User: How does this starting nanobody sit on its target, an RNA-binding S4 domain-containing protein from Mycobacteriales?

Nanobody: QVQLVESGGGLVQAGGSLTLSCVASGRSLSDFTMGWFRQAPGKEREFVAAISKLGLITNYADSVKGRFTISRDDAKNTVYLQMNSLKPEETAVYYCAAKRPGPGWRRPEKYQYWGQGTQVTVSS

Target: MVDVVIRDEMIRLGQFVKLAGAVESGAMAKEAIAEGLVEVNGEVCCQRGRQLHVGDVVAVDGQFSVSGKKEVFRVSH

The two are predicted to dock like this:
């Protein structure tokens, strides 16, 4: 699990997936979320506008992650 | 509303290669996540590969990773499966399928449209 520091108290899921470095572009983040490859707190979330706060956990399917493995990120401040 | 027709199957020796094609009619494939599944006699239909609507993301069964490549050409309304280093256990009917974007890429029940299949036979 990797802690990812955000500047504000909230970040949207699409912004967070890109910020965390799980994908190379915003288009890739949008597609991954739409295709059900991203989980928030253990549940698939297809809404790239989903609001995330400190302590939320985002998991990214290994098929598109840089490591080739399922990557897990926690929202931190 | 979408008809899918697979082609390119046949008999090939173990270690050989085949390219499968799936041509769509009725609607553009640009709206769909596309997948390949296969079914050997007496077995359940199993996931092989899938490609996202925009083609930016691919997903493969562990057993074919590194040997098979899924691709799409929306201008030709066609999806491809390049199969290299084929093994006898990969003998099966291969099906092309389409779904709307969303979870369940590996689940056959999530796919709304199916082709009739093309036979691949890998001899030892």
């Amino acid at each position: 699990m990797v802690d990812v520091v955000i500047r504000d108290e909230m970040i949207r899921l699409g912004q967070f997936v890109k910020l965390a470095g799980a994908v190379e572009s915003g288009a890739m983040a949008k597609e991954a979320i739409a295709e059900g490859l991203v989980e928030v707190n253990g549940e698939v979330c297809c809404q790239r506008g989903r609001q995330l706060h400190v302590g939320d956990v985002v998991a990214v399917d290994g098929q598109f992650s840089v490591s080739g493995k399922k990557e897990v990120f926690r929202v931190s401040h | 509303q979408v008809q899918l027709v697979e082609s390119g199957g046949g008999l090939v020796q173990a270690g050989g290669s085949l390219t499968l094609s799936c041509v769509a009619s009725g609607r553009s494939l640009s709206d769909f996540t596309m997948g390949w599944f296969r079914q050997a006699p007496g077995k359940e239909r199993e996931f092989v590969a899938a490609i996202s609507k925009l083609g930016l993301i691919t997903n493969y069964a562990d057993s074919v990773k590194g040997r098979f490549t899924i691709s799409r050409d929306d201008a030709k309304n066609t999806v491809y499966l390049q199969m290299n280093s084929l093994k006898p256990e990969e003998t099966a009917v291969y099906y092309c399928a389409a779904k709307r974007p969303g979870p369940g890429w590996r689940r056959p029940e999530k796919y709304q449209y199916w082709g009739q299949g093309t036979q691949v036979t890998v001899s030892s």

Advisor: Structures and outcomes here are all computed, with nothing measured in a lab. Numbering runs sequentially along each chain, without an antibody scheme.

The nanobody's CDR2 loop gathers around target Glu31, hydrogen bonding through Ser52 and the backbones of Leu54 and Leu56, while its Ile57 rests against target Glu31, Ala32, Leu37 and Phe64. Target Glu35 takes hydrogen bonds from binder Thr33, Trp105 and the Lys53 backbone. Binder Asn59 and Tyr60 meet target Gln63.

User: What does mutating the binder's tryptophan 105 to leucine do?

Advisor: The modelled interface improves greatly, and this mutant becomes the template. Leucine gives up this CDR3 position's hydrogen bonds to target Glu35 but still lies against Glu35 and Leu37. Binder Lys99 gains a salt bridge to Glu35, and binder Asp62 a hydrogen bond to target Gln63. A smaller side chain may let the loops settle better.

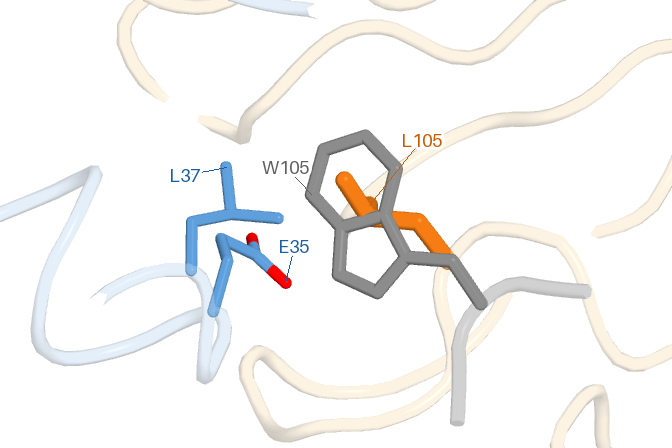
Tryptophan 105 to leucine, with the old side chain gray, the new one orange, and target Glu35 and Leu37 blue. Throughout, dashed lines are the polar contacts of just the one model drawn; the discussion ignores those that don't recur across predictions.

User: And leucine 56 to valine?

Advisor: The modelled interface deteriorates. This CDR2 residue keeps its backbone hydrogen bond to target Glu31, but now leans on Glu31 instead of Ala27 and Met28. Valine is probably too short to reach that nonpolar patch.

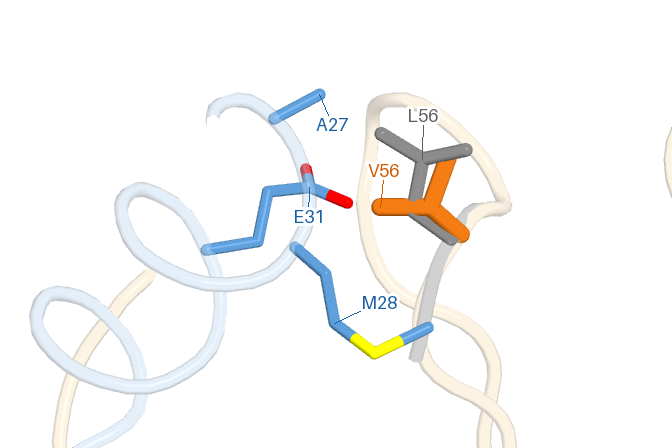
Leucine 56 to valine, beside target Ala27, Met28 and Glu31.

User: What about leucine 54 to tyrosine, threonine 58 to valine and proline 101 to leucine?

Advisor: Together they make the modelled interface deteriorate sharply. Tyr54 retains the contacts with target Glu31, Val58 has no stable partner, and Leu101 settles against target Ala34 and Glu35. However, binder Gly102 loses its backbone hydrogen bond to Glu35, suggesting a disturbed CDR3. No single mutation can be blamed.

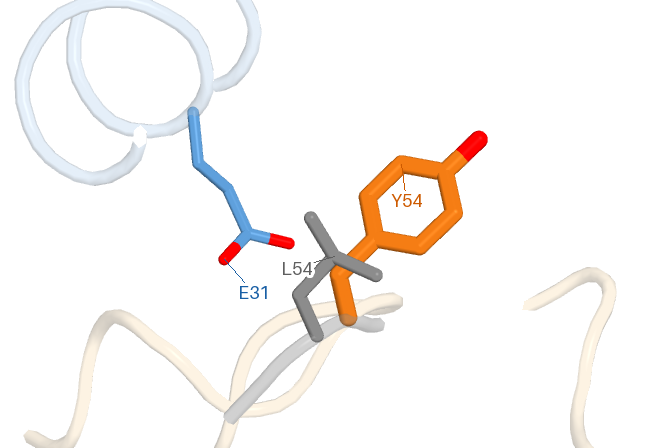
Leucine 54 to tyrosine, beside target Glu31.

User: And leucine 54 to valine, proline 101 to valine and glycine 102 to asparagine?

Advisor: This mutant's modelled interface deteriorates. Val54 still holds target Glu31, and Val101 adds contact with target Ala34 and Glu35. Asn102 only grazes that pair, where glycine made backbone hydrogen bonds, a loss that may outweigh the added packing.

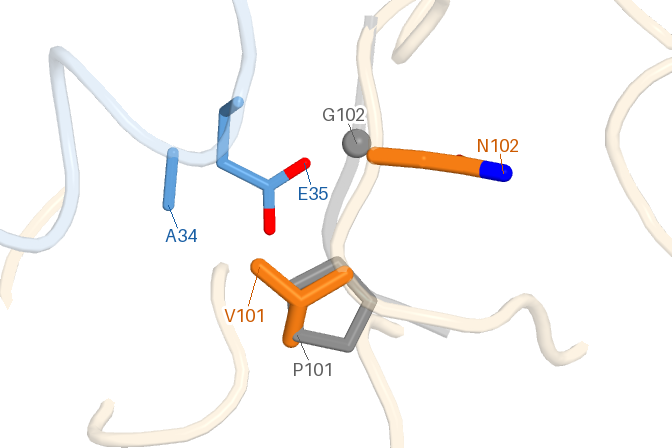
Glycine 102 to asparagine and proline 101 to valine, near target Ala34 and Glu35.

User: How does proline 103 to alanine fare?

Advisor: With alanine, the modelled interface deteriorates. Binder Ala103 and Gly104 gain hydrogen bonds to the backbone of target Glu35, but proline's contacts with target Gly36 and Cys46 disappear, as do hydrogen bonds from binder Asp62 and Arg106 to target Gln63. The trade appears unfavorable in this template.

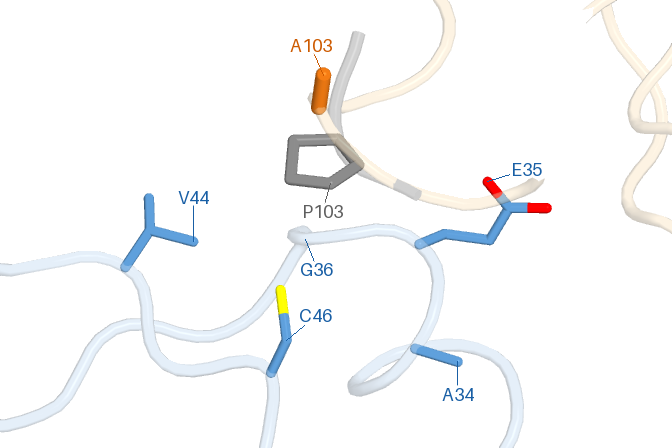
Proline 103 to alanine, among target Glu35, Gly36, Val44 and Cys46.

User: What about leucine 56 to valine, glycine 102 to lysine and proline 103 to asparagine?

Advisor: The modelled interface deteriorates severely. The old residues engage target Ala27, Met28 and Glu31 from CDR2, and Ala34 through Gly36 and Cys46 from CDR3. The mutant cannot be placed reliably, so its contacts offer no explanation.

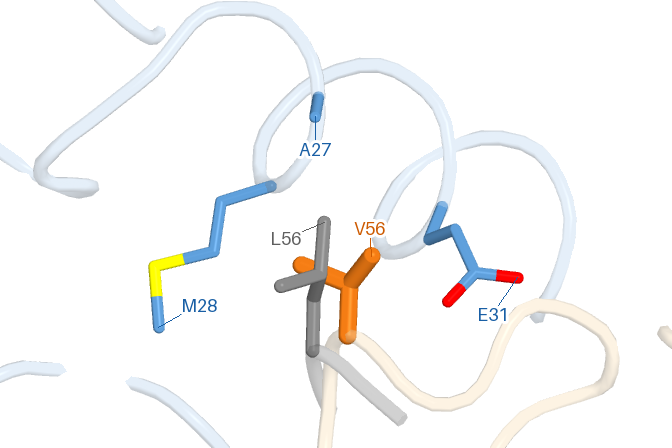
Leucine 56 to valine, with target Ala27, Met28 and Glu31.

User: And isoleucine 57 to tyrosine?

Advisor: The modelled interface deteriorates markedly. Isoleucine nestles among target Met28, Glu31, Ala32 and Phe64, whereas tyrosine lies against Leu37, Gln63 and Phe64. Binder Lys99 also loses its salt bridge. The ring seems to fit poorly against the helix that isoleucine touches.

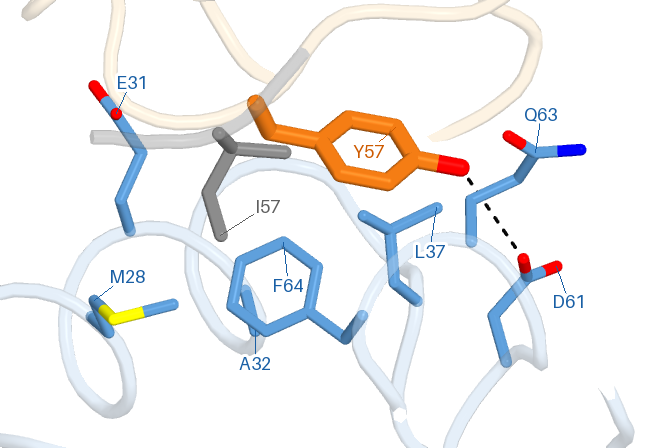
Isoleucine 57 to tyrosine, among target Met28, Glu31, Ala32, Leu37, Gln63 and Phe64.

User: What follows from lysine 53 to arginine, isoleucine 57 to leucine and arginine 106 to phenylalanine?

Advisor: A large deterioration of the modelled interface. Arg53 preserves the backbone hydrogen bond to target Glu31, but Leu57 misses target Met28, and Phe106 touches target Gln63 without arginine's hydrogen bond. Binder Leu105 also loses its hold on target Glu35 and Leu37. Any of these losses could contribute.

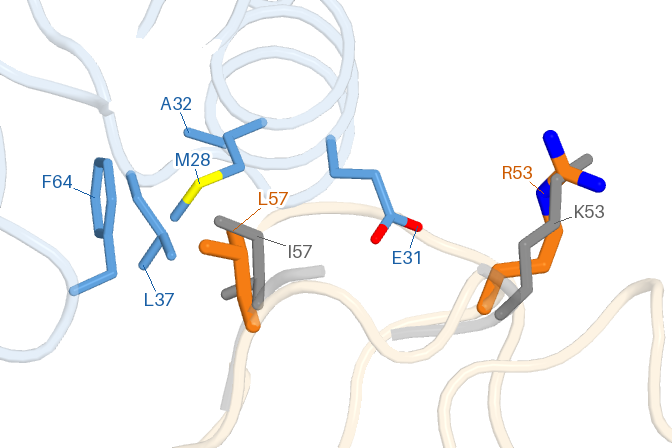
Isoleucine 57 to leucine and lysine 53 to arginine, near target Met28, Glu31, Ala32 and Phe64.

User: And leucine 105 to isoleucine?

Advisor: The modelled interface holds about steady, so the template keeps leucine. Isoleucine touches target Glu35 but no longer Leu37, while binder Arg106 trades target Gln63 for a salt bridge with target Asp61. Either medium-sized aliphatic side chain seems acceptable.

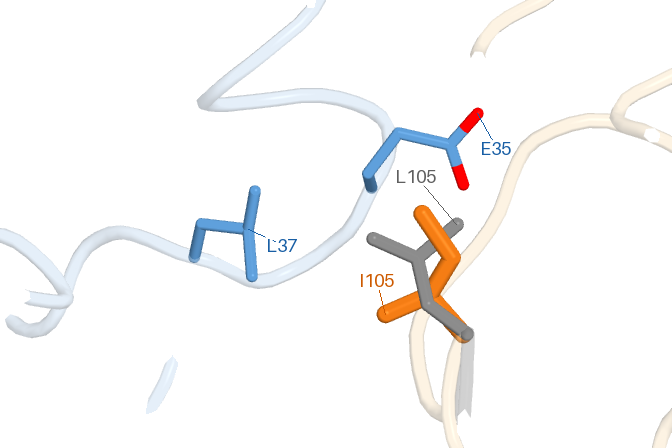
Leucine 105 to isoleucine, beside target Glu35 and Leu37.

User: What about leucine 56 to glycine?

Advisor: Here the modelled interface deteriorates greatly. The backbone hydrogen bond to target Glu31 survives, but contact with target Ala27 and Met28 vanishes. As with valine, nonpolar reach appears to matter, and glycine may also loosen the loop.

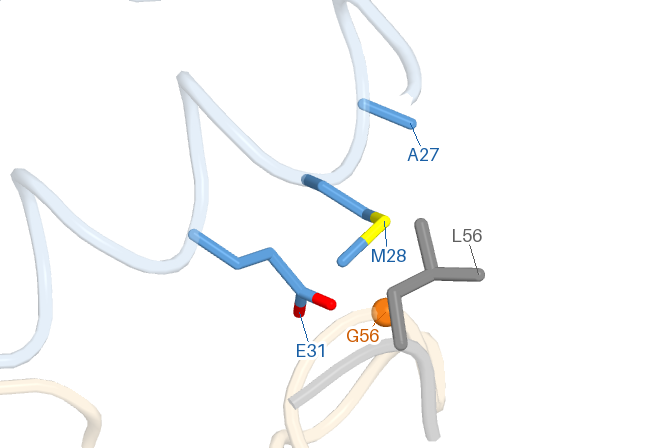
Leucine 56 to glycine, beside target Ala27, Met28 and Glu31.

User: And serine 52 to threonine?

Advisor: The modelled interface is essentially unchanged, and serine stays. Both residues hydrogen bond to target Glu31, probably the important job here. Threonine's added contact with target Glu35 brings no clear benefit.

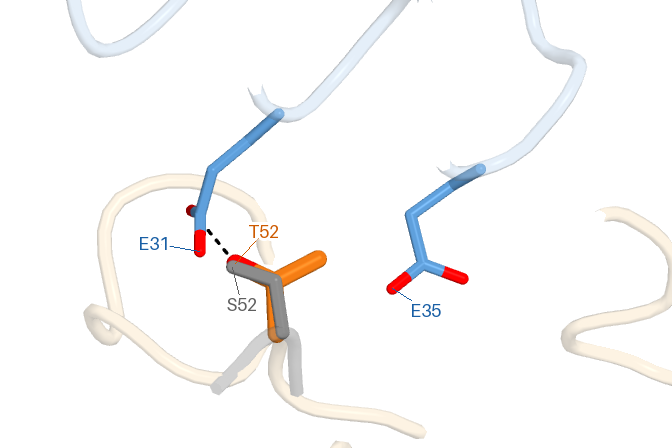
Serine 52 to threonine, with target Glu31 and Glu35.

User: What about leucine 54 to histidine, proline 103 to alanine and proline 108 to glutamate?

Advisor: The modelled interface improves substantially, making this mutant the template. His54 keeps leucine's contacts with target Glu31, and position 108 has no lasting target contact before or after. Ala103 exchanges packing against target Gly36 and Cys46 for a backbone hydrogen bond with Glu35, while the binder's Lys53 backbone switches from Glu31 to Glu35. Since Ala103 alone is unfavorable, the gain presumably involves one or both companion mutations, though the contacts do not show how.

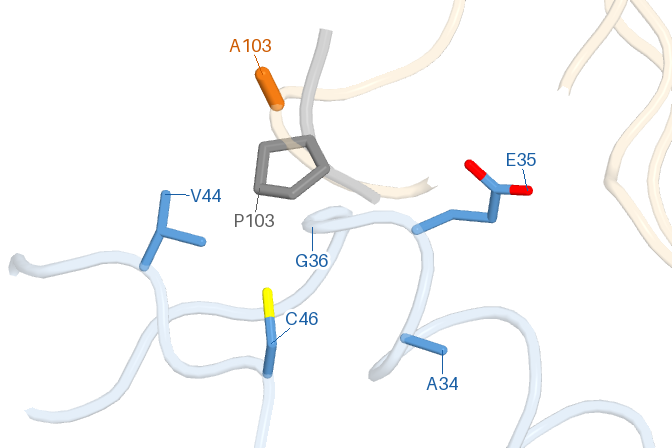
Proline 103 to alanine, with target Glu35, Gly36, Val44 and Cys46.

User: And threonine 33 to tyrosine, lysine 53 to glutamine and asparagine 59 to histidine?

Advisor: The modelled interface deteriorates steeply, leaving no dependable pose. In the template, CDR1's Thr33 and the Lys53 backbone hydrogen bond to target Glu35, and Asn59 to target Gln63. Tyrosine might crowd Glu35, but its effect is not isolated.

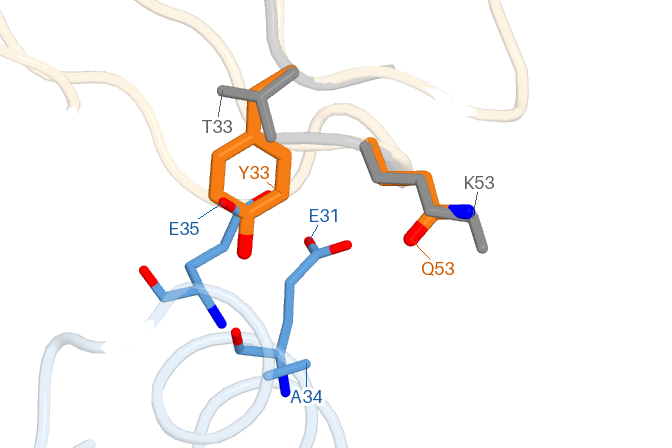
Threonine 33 to tyrosine and lysine 53 to glutamine, overlaid on the template's pose near target Glu31, Ala34 and Glu35.

User: How does glycine 102 to aspartate fare?

Advisor: It makes the modelled interface deteriorate sharply. Glycine's backbone hydrogen bonds to target Ala34 and Glu35 give way to glancing contact, and new bonds elsewhere, including binder His54 to target Glu31, do not compensate. A side chain may distort this turn, and a negative one may also repel Glu35.

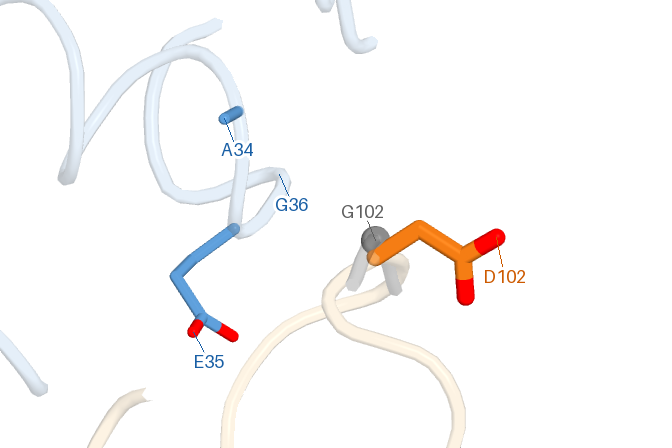
Glycine 102 to aspartate, beside target Ala34, Glu35 and Gly36.

User: What about isoleucine 57 to aspartate, glycine 102 to tyrosine and glycine 104 to phenylalanine?

Advisor: The modelled interface deteriorates heavily, and the binder's placement becomes uncertain. Aspartate puts charge where isoleucine meets nonpolar target Ala32, Leu37 and Phe64, while rings replace glycines whose backbones bond to target Ala34 and Glu35. Each mutation is plausibly disruptive.

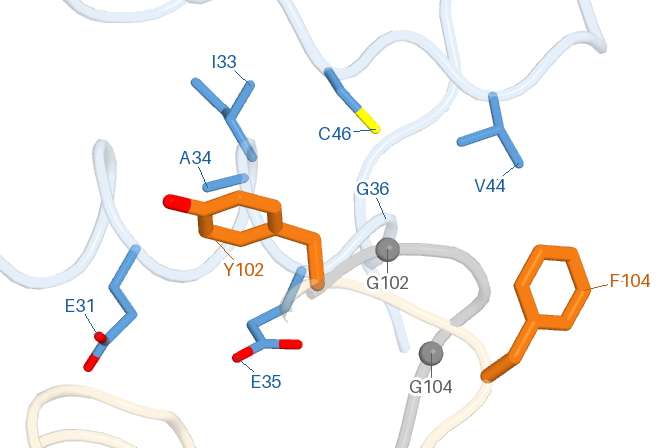
Glycine 104 to phenylalanine and glycine 102 to tyrosine, overlaid on the template's pose near target Ala34, Glu35 and Gly36.

User: And threonine 33 to alanine, glycine 104 to arginine and leucine 105 to arginine?

Advisor: Again the modelled interface deteriorates greatly, with no trustworthy pose to inspect. All three original residues contact target Glu35. Added positive charge apparently cannot replace their hydrogen bonds and close fit, even beside a glutamate.

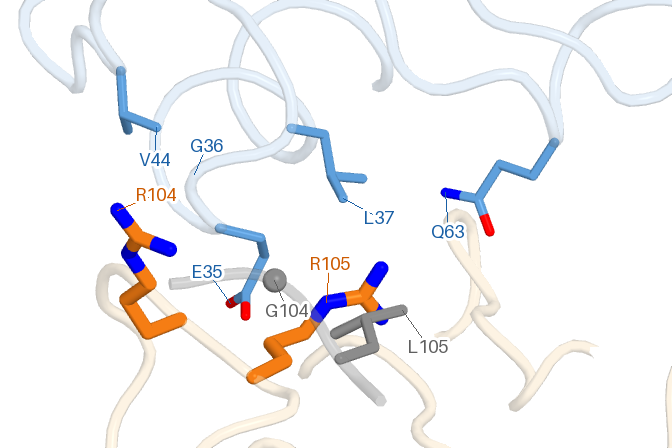
Leucine 105 to arginine and glycine 104 to arginine, near target Glu35, Gly36, Leu37 and Gln63.

User: Which design comes out best, and what does this target want?

Advisor: The best carries tryptophan 105 to leucine, leucine 54 to histidine, proline 103 to alanine and proline 108 to glutamate. Its interface is confidently modelled and much improved over the start.

Its sequence: QVQLVESGGGLVQAGGSLTLSCVASGRSLSDFTMGWFRQAPGKEREFVAAISKHGLITNYADSVKGRFTISRDDAKNTVYLQMNSLKPEETAVYYCAAKRPGAGLRREEKYQYWGQGTQVTVSS

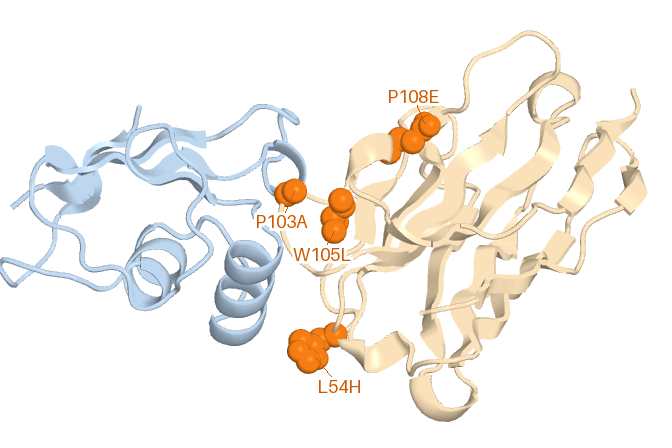
The final complex, with the target pale blue, the binder pale orange and side chains that differ from the start as orange spheres.

The predictions favor a binder that surrounds target Glu31 and Glu35 with hydrogen bonds, many from backbone. On the binder, that means small hydroxyl side chains, with threonine at 33 and serine or threonine at 52, and a compact Gly102, Ala103, Gly104 stretch against target Ala34 and Glu35. Ala103 is supported only in the company of His54 and Glu108. Binder Thr58 and Asn59 add hydrogen bonds to target Gln63.

For nonpolar contact, the predictions favor leucine at 56 reaching target Ala27, isoleucine at 57 against target Ala32, Leu37 and Phe64, and leucine or isoleucine at 105 rather than tryptophan. They argue against shortening 56, placing tyrosine at 57 or replacing Gly102. Bulky residues at 33 or 104 and charge at 57 or 105 also look unfavorable, though that evidence comes only from combined mutations.